A glutamine on a strand of the target, a Cupin 2 conserved barrel domain protein from the FCB group, lies within reach of all three CDRs of this 119-residue nanobody. Every structure and binding effect described here is computed, and none is measured.

The target sequence: MDDVQVSAWKALPVVEPAPGMARRLMSGKQAMLAWFEFEPGARVPWHRHENEQFTYVLQGRLRLRIGEEPSREVVLAAGDVVCIPANVPHEAEALEATVSLDVFSPPRQDWLS

The starting nanobody: DVQLVESGGGLVQAGGSLRLSCAASGFTLSDTTTYWGRQAPGKGREWVSGIFHLLGHLAYASSVKGRFTISRDNAKNTLYLQMNNLKPEDTALYYCARPFDGEEESPYWGQGTQVTVSS

Folding the sequences together gives this model.
């Protein structure tokens, strides 16, 4: 039985990867959960990564732009979910104070130290 | 019916202090994220400070960190902003707010209370 981890989001280290964002994470070997809190107007710049990503909005509204040719814009409100396939570029903006839970598979190795 | 009513604004000299109140009715402050924003004349709305209710995280814009303190009184269903060491650039209409919850006819921010900081 590998590496059972038990914690609470409040107990996990907080990182502020950009202005207006707070991130906490828990990573297994095959997937990672990340808890995000966004101030209104906080932005995740256009980027891509090998990890398949699910984003579930718990509260607030998150605007996403996803893909190139075609590009798709969606607004996720509380209860909404999106799957962003591996290597699909995307960006995000919080339209109001927003909480999201993200899943990455494989884990974001660039966030592990 | 939902209401957010701000009070406590006024004219104050630079370096002074004010405490803003936001009385909420029709919903429970502790059940949702709530925050203070401000709007200076001719400017867009700016985030000031908020309480992310799920984890209790208190967040502040960098321009006010160390000078402003957000708090909440659950018994009075009231959100507060203690503003210390005020600067002329803090002059704005201050409003409290909550995130959209799907009800289009509900108010999501109050009318605001004016804070004017003289130099």
């Amino acid at each position: 039985m590998d590496d059972v981890q038990v914690s609470a989001w409040k107990a996990l280290p907080v990182v502020e990867p950009a202005p207006g964002m707070a991130r906490r994470l828990m990573s297994g070997k095959q997937a990672m959960l990340a808890w995000f809190e966004f101030e209104p107007g906080a932005r995740v710049p256009w980027h891509r990564h090998e990890n398949e990503q699910f984003t579930y909005v718990l509260q607030g509204r998150l605007r996403l732009r996803i893909g190139e040719e075609p590009s798709r814009e969606v607004v996720l409100a509380a209860g909404d979910v999106v799957c962003i396939p591996a290597n699909v570029p995307h960006e995000a903006e919080a339209l109001e104070a927003t909480v999201s839970l993200d899943v990455f598979s494989p884990p974001r190795q660039d966030w592990l130290s | 019916d939902v209401q957010l009513v701000e009070s406590g604004g006024g004219l104050v000299q630079a370096g002074g202090s004010l405490r803003l109140s936001c009385a909420a009715s029709g919903f429970t402050l502790s059940d949702t994220t709530t925050y203070w924003g401000r709007q200076a004349p001719g400017k867009g709305r700016e985030w000031v400070s908020g309480i992310f209710h799920l984890l209790g995280h208190l967040a502040y814009a960098s321009s006010v960190k160390g000078r402003f303190t957000i708090s909440r009184d659950n018994a009075k269903n009231t959100l507060y902003l203690q503003m210390n060491n005020l600067k002329p650039e803090d002059t704005a209409l201050y409003y409290c707010a909550r995130p959209f919850d799907g009800e289009e006819e509900s108010p999501y921010w109050g009318q605001g209370t004016q804070v004017t900081v003289s130099s």

Numbering runs sequentially along each chain, with no antibody scheme, which makes that glutamine Q59. At the start it hydrogen-bonds to binder T32, T33 and H53. Binder L54 and L55 lie against target W35, framework W47 meets target E39 and P40, and CDR3 reaches target R61 and E96. Each round makes a substitution in the template, the best design so far.

Relative to the starting template, H to W at position 53 in CDR2 is predicted to bind far better. The histidine hydrogen-bonds to target Q59, whereas the tryptophan lies across target L58, Q59 and V99. Covering these strand residues with a broad ring seems worth more than the hydrogen bond, even though binder F52 loses touch with target A97. W53 is carried forward.

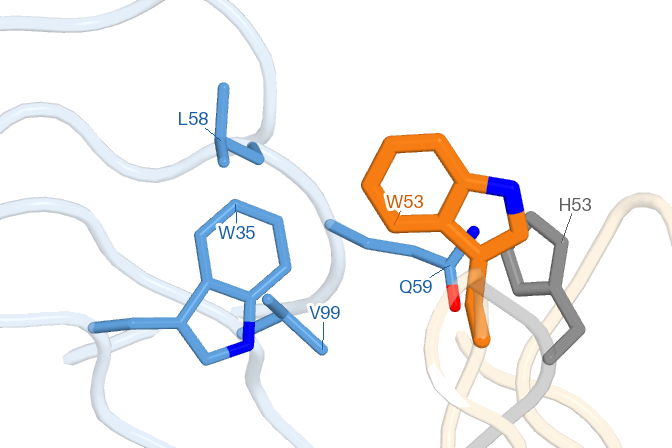
H to W at position 53, with the old side chain gray, the new one orange, and target W35, L58, Q59 and V99 blue. Only one of the repeated predictions is pictured each time, with dashes for its possible hydrogen bonds; the text counts only contacts that most of the models share.

The binder bearing L to D at position 55 is predicted to underperform the template by a wide margin. This CDR2 leucine nestles among target W9, K10, R24 and W35, and with aspartate the binder cannot be placed reliably. Despite the basic residues, the patch presumably offers mainly rings and aliphatic stems, poor company for a carboxylate. L55 stays.

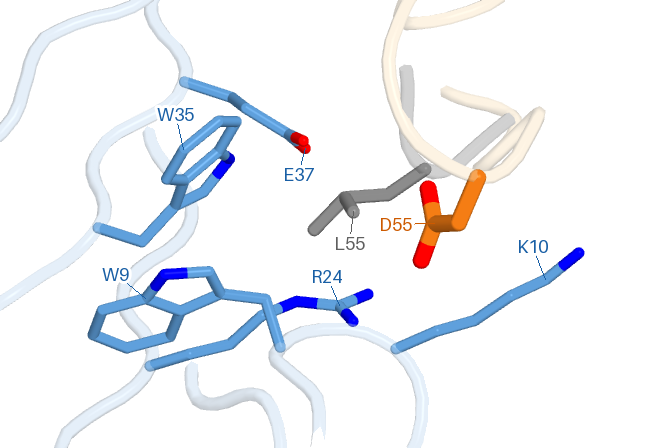
L to D at position 55, laid onto the earlier pose, with target W9, K10, R24, W35 and E37.

With H to R at position 57, the binder's hold on the target is expected to tighten. The CDR2 histidine touches and hydrogen-bonds to target E37; arginine makes a salt bridge there and reaches target A22. The charge pairing apparently outweighs the cost of approaching the positive target R24. R57 joins the template.

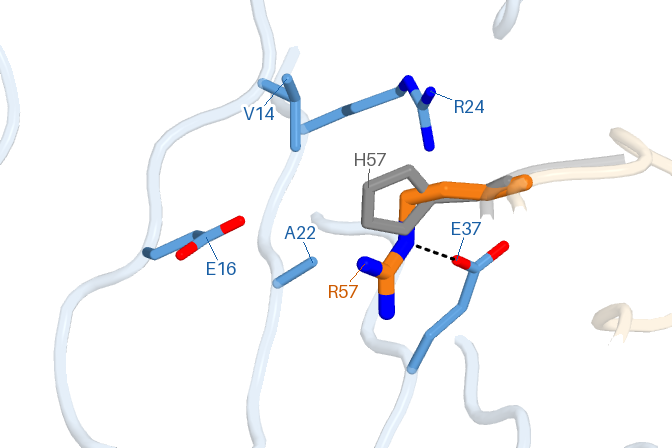
H to R at position 57, with target V14, E16, A22, R24 and E37.

For T to Y at position 32, predicted engagement with the target fades sharply. The CDR1 threonine hydrogen-bonds to target Q59 in this template. The tyrosine variant has no dependable pose, so there are no new contacts to explain the drop, and T32 is kept.

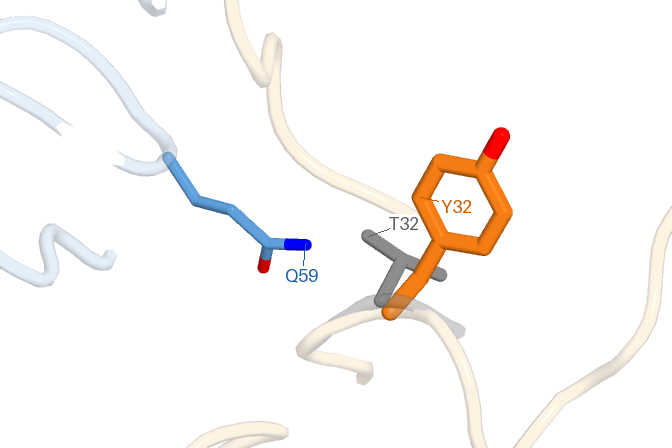
T to Y at position 32, laid onto the earlier pose, with target Q59.

Against the template, D to Q at position 31 is computed to bind far worse. The aspartate, also in CDR1, has a backbone hydrogen bond to target Q59, and the variant's placement is uncertain. Glutamine could in principle make the same bond, so the aspartate may matter indirectly, perhaps by shaping the loop. D31 remains.

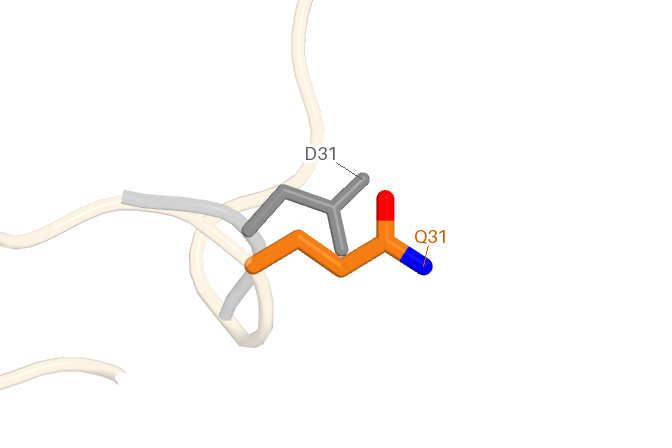
D to Q at position 31, laid onto the earlier pose, with no target residue close enough to draw.

The binder carrying P to N at position 99 falls far short of the template in predicted binding. The CDR3 proline rests on target E96, which asparagine only grazes, and binder Y35 comes away from target A97. Proline restricts the backbone, so its loss may unsettle the base of the loop as well as remove packing. The template keeps P99.

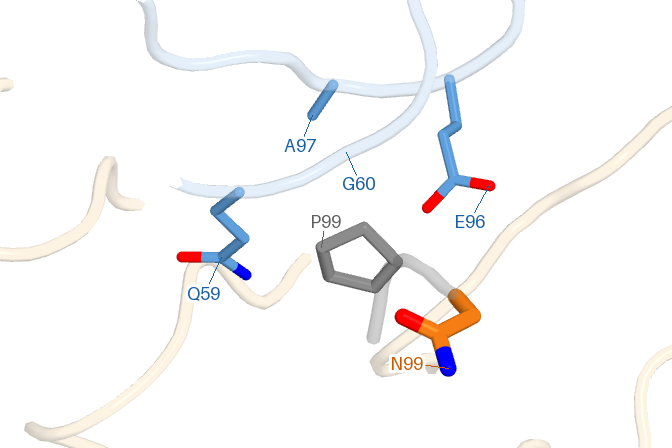
P to N at position 99, with target Q59, G60, E96 and A97.

Given T to V at position 33, the binder's hold is expected to loosen greatly. Valine keeps the backbone hydrogen bond to target Q59, but can only lean on the residue that the threonine hydroxyl bonds to. Binder W53 loses target Q59 and binder Y35 loses target A97, and new contacts elsewhere do not compensate. Since the side chains are nearly the same size, the missing hydroxyl is the likely cause. T33 stays.

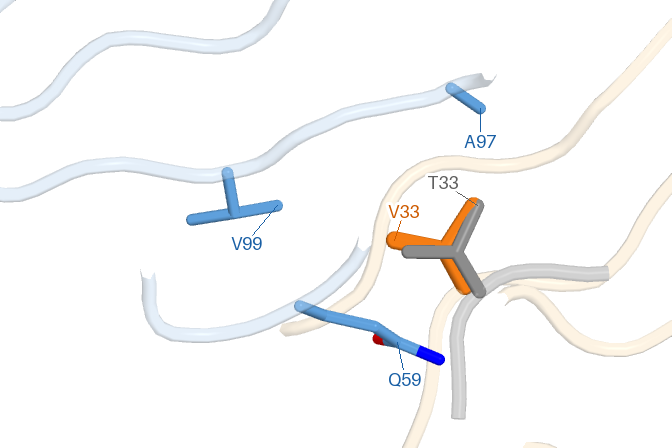
T to V at position 33, with target Q59, A97 and V99.

With F to S at position 100, modelled engagement intensifies. The CDR3 phenylalanine lies against target R61 and A77, with a backbone hydrogen bond to target E96. Serine gives up the packing, keeps that bond and adds its hydroxyl as a partner for the same glutamate. Binder W53 also gains target W35, while binder P99 slips off target E96. The benefit may come from the new bond, this resettling or both, and S100 is carried forward.

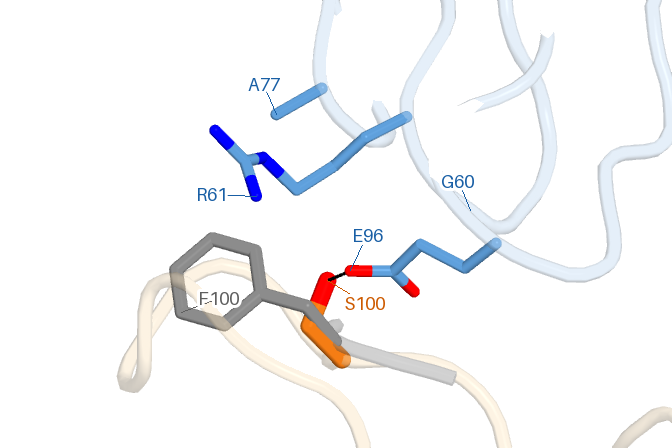
F to S at position 100, with target G60, R61, A77 and E96.

Relative to this updated template, T to Y at position 32 is predicted to bind about the same. Threonine now only brushes target Q59, as does tyrosine. The same substitution is costly in the earlier template, where T32 hydrogen-bonds, which suggests that its effect depends on how the rest of the binder sits. The template is unchanged.

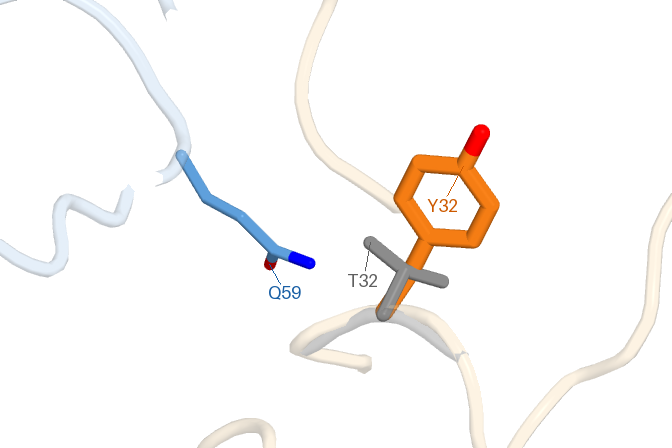
T to Y at position 32, with target Q59.

The binder bearing R to F at position 57 is predicted to underperform the template. The ring contacts target V14, A22 and E37 and removes the like charge near target R24, but it forfeits the salt bridge to E37, and binder W53 loses target W35. Nonpolar contact seems a poor exchange for pairing with that glutamate, so R57 stays.

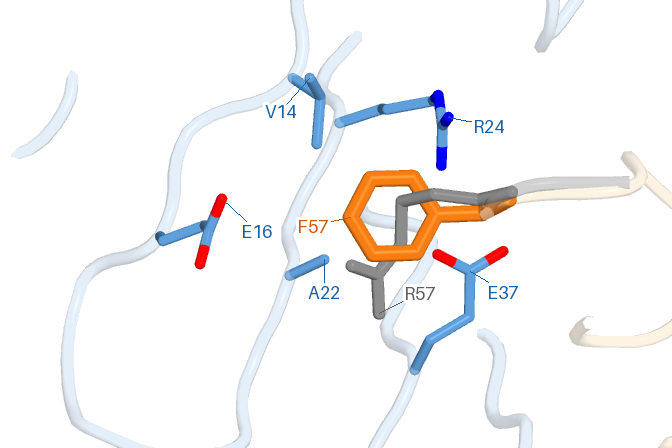
R to F at position 57, with target V14, E16, A22, R24 and E37.

With T to A at position 32 in place, the binder's grip is expected to hold. Alanine, like threonine, hardly reaches target Q59, and a new contact between binder P99 and target A97 makes no evident difference. The hydroxyl appears dispensable in this template, though T32 is retained.

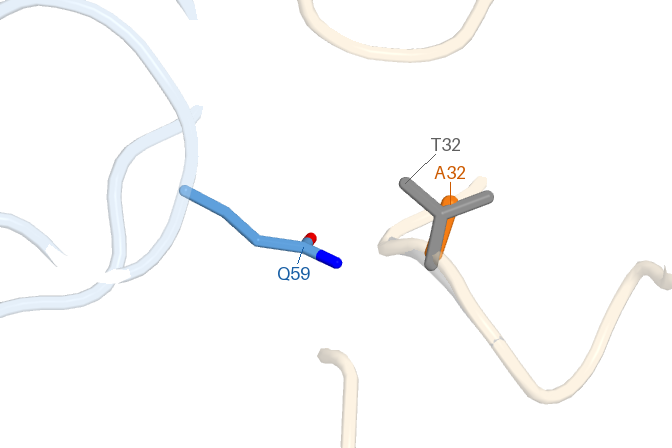
T to A at position 32, with target Q59.

For E to T at position 105, computed engagement remains steady. Either residue links CDR3 to target R61 through a backbone hydrogen bond, which probably explains why the charge can go without penalty. The template keeps E105.

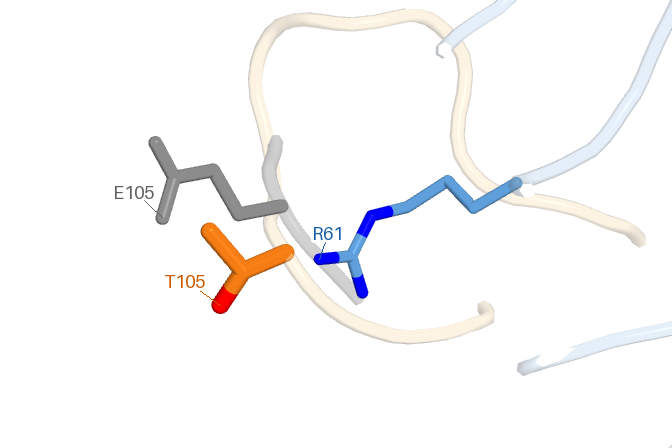
E to T at position 105, with target R61.

Compared with the template, L to I at position 29 is predicted to bind about equally well. Neither isomer makes lasting contact with the target from this part of CDR1, and the round leaves L29 in place.

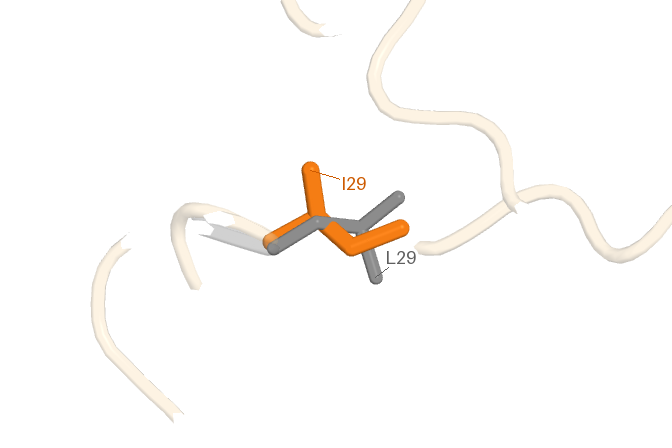
L to I at position 29, with no target residue close enough to draw.

The binder carrying E to R at position 103 is modelled to perform like the template. The CDR3 glutamate has no settled partner, while arginine lies against target V75, hydrogen-bonds to its backbone and forms a salt bridge with target D80. Binder P99 gains target A97, but binder W53 loses target W35. That loss, or the cost of ordering a long side chain, may cancel the gains. E103 stays.

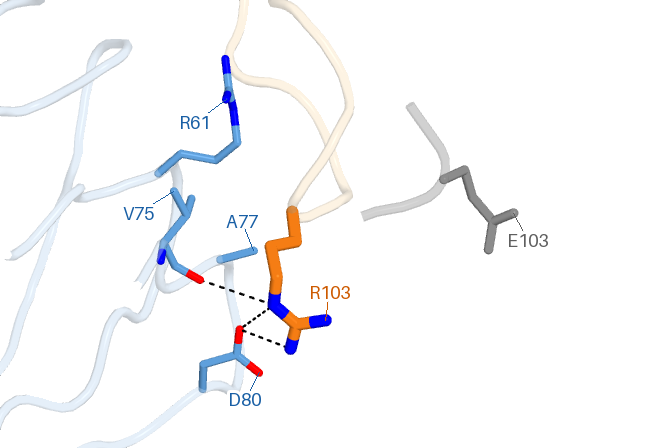
E to R at position 103, the old binder laid onto the new pose, with target R61, V75, A77 and D80.

Given P to K at position 107, the binder's hold is expected to loosen. The proline sits against target E96, whereas lysine finds no stable contact, and binder E105 loses its backbone bond to target R61. Binder T33 and P99 pick up some packing as binder W53 leaves target W35. The proline plausibly braces this end of CDR3, and it is kept.

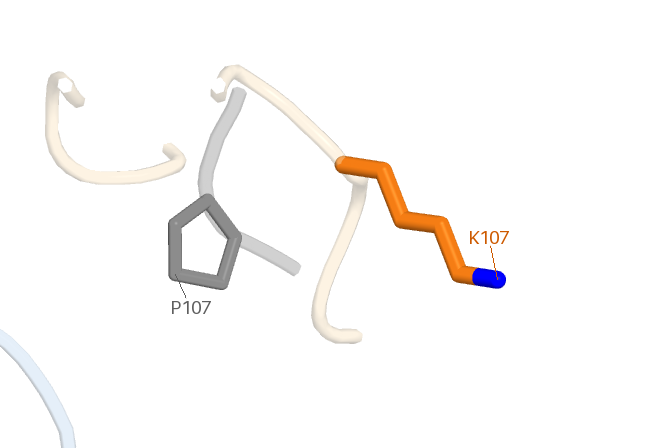
P to K at position 107, the old binder laid onto the new pose, with no target residue close enough to draw.

With F to R at position 52, predicted engagement falls steeply. The CDR2 phenylalanine covers target E37, F38 and E39. Arginine still touches both glutamates, hydrogen-bonds to the backbone of target F38 and, along with binder R57, forms a salt bridge to target E39. However, binder D31 loses its bond to target Q59. The new polar contacts probably cannot repay the loss of the ring and the cost of stripping water from the charges. F52 remains.

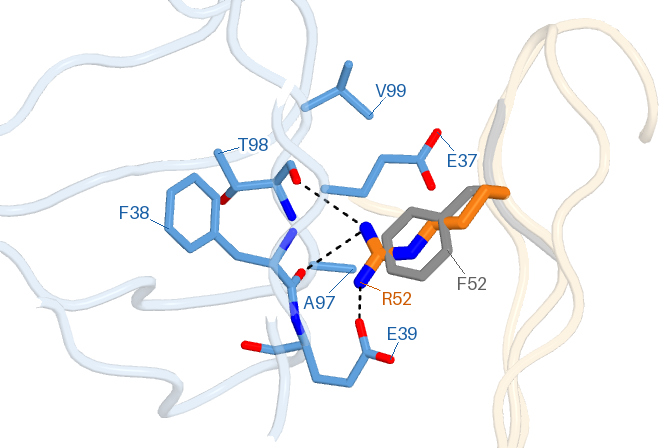
F to R at position 52, with target E37, F38, E39, A97, T98 and V99.

Relative to the template, T to R at position 32 is predicted to bind much the same. Both residues merely skim target Q59. Small, aromatic and charged side chains all fare alike here in this template, suggesting a peripheral position, and T32 stays.

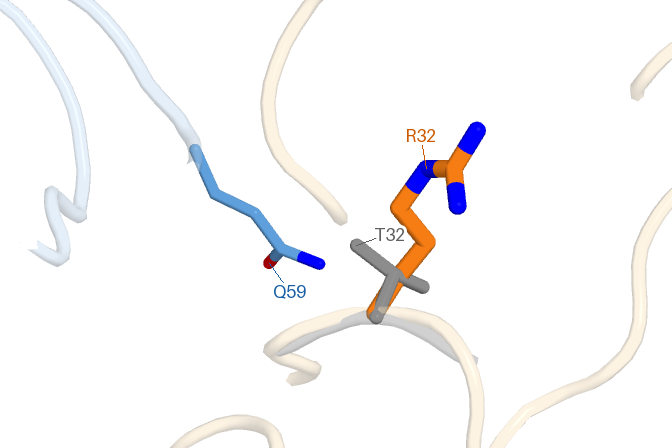
T to R at position 32, with target Q59.

The best design of the series combines W53, R57 and S100. It is predicted to bind far better than the start, and its interface is modelled with confidence.

Its sequence: DVQLVESGGGLVQAGGSLRLSCAASGFTLSDTTTYWGRQAPGKGREWVSGIFWLLGRLAYASSVKGRFTISRDNAKNTLYLQMNNLKPEDTALYYCARPSDGEEESPYWGQGTQVTVSS

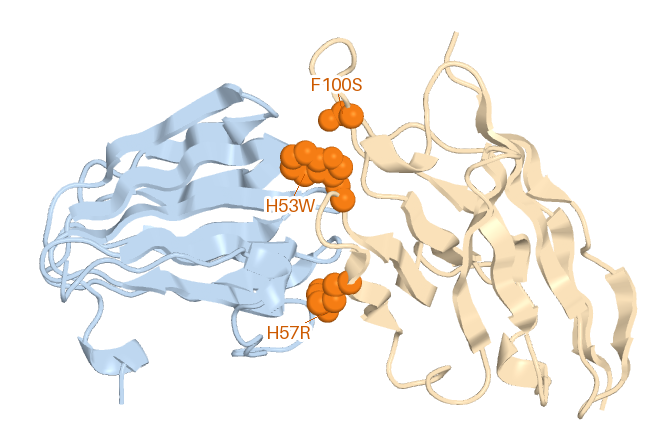
The whole final complex, target pale blue and binder pale orange, with the side chains that differ from the start as orange spheres.

The predictions favor a largely hydrophobic CDR2: phenylalanine at 52 over target E37 to E39, tryptophan at 53 across target W35, L58, Q59 and V99, and leucine at 55 against target W9 and W35. Binder Y35, W47 and L54 also make contact, but go untested. Around this core, the favored polar residues each have a specific partner: threonine at 33 for target Q59, arginine at 57 for target E37 and serine at 100 for target E96. Binder D31, P99 and P107 are best kept, possibly for loop shape, while positions 29, 103 and 105 tolerate the substitutions tried, as does 32 once S100 is present. The changes to avoid are a charge at 52 or 55, loss of the hydroxyl at 33 and a nonpolar ring at 57, even when the replacement appears to add contacts.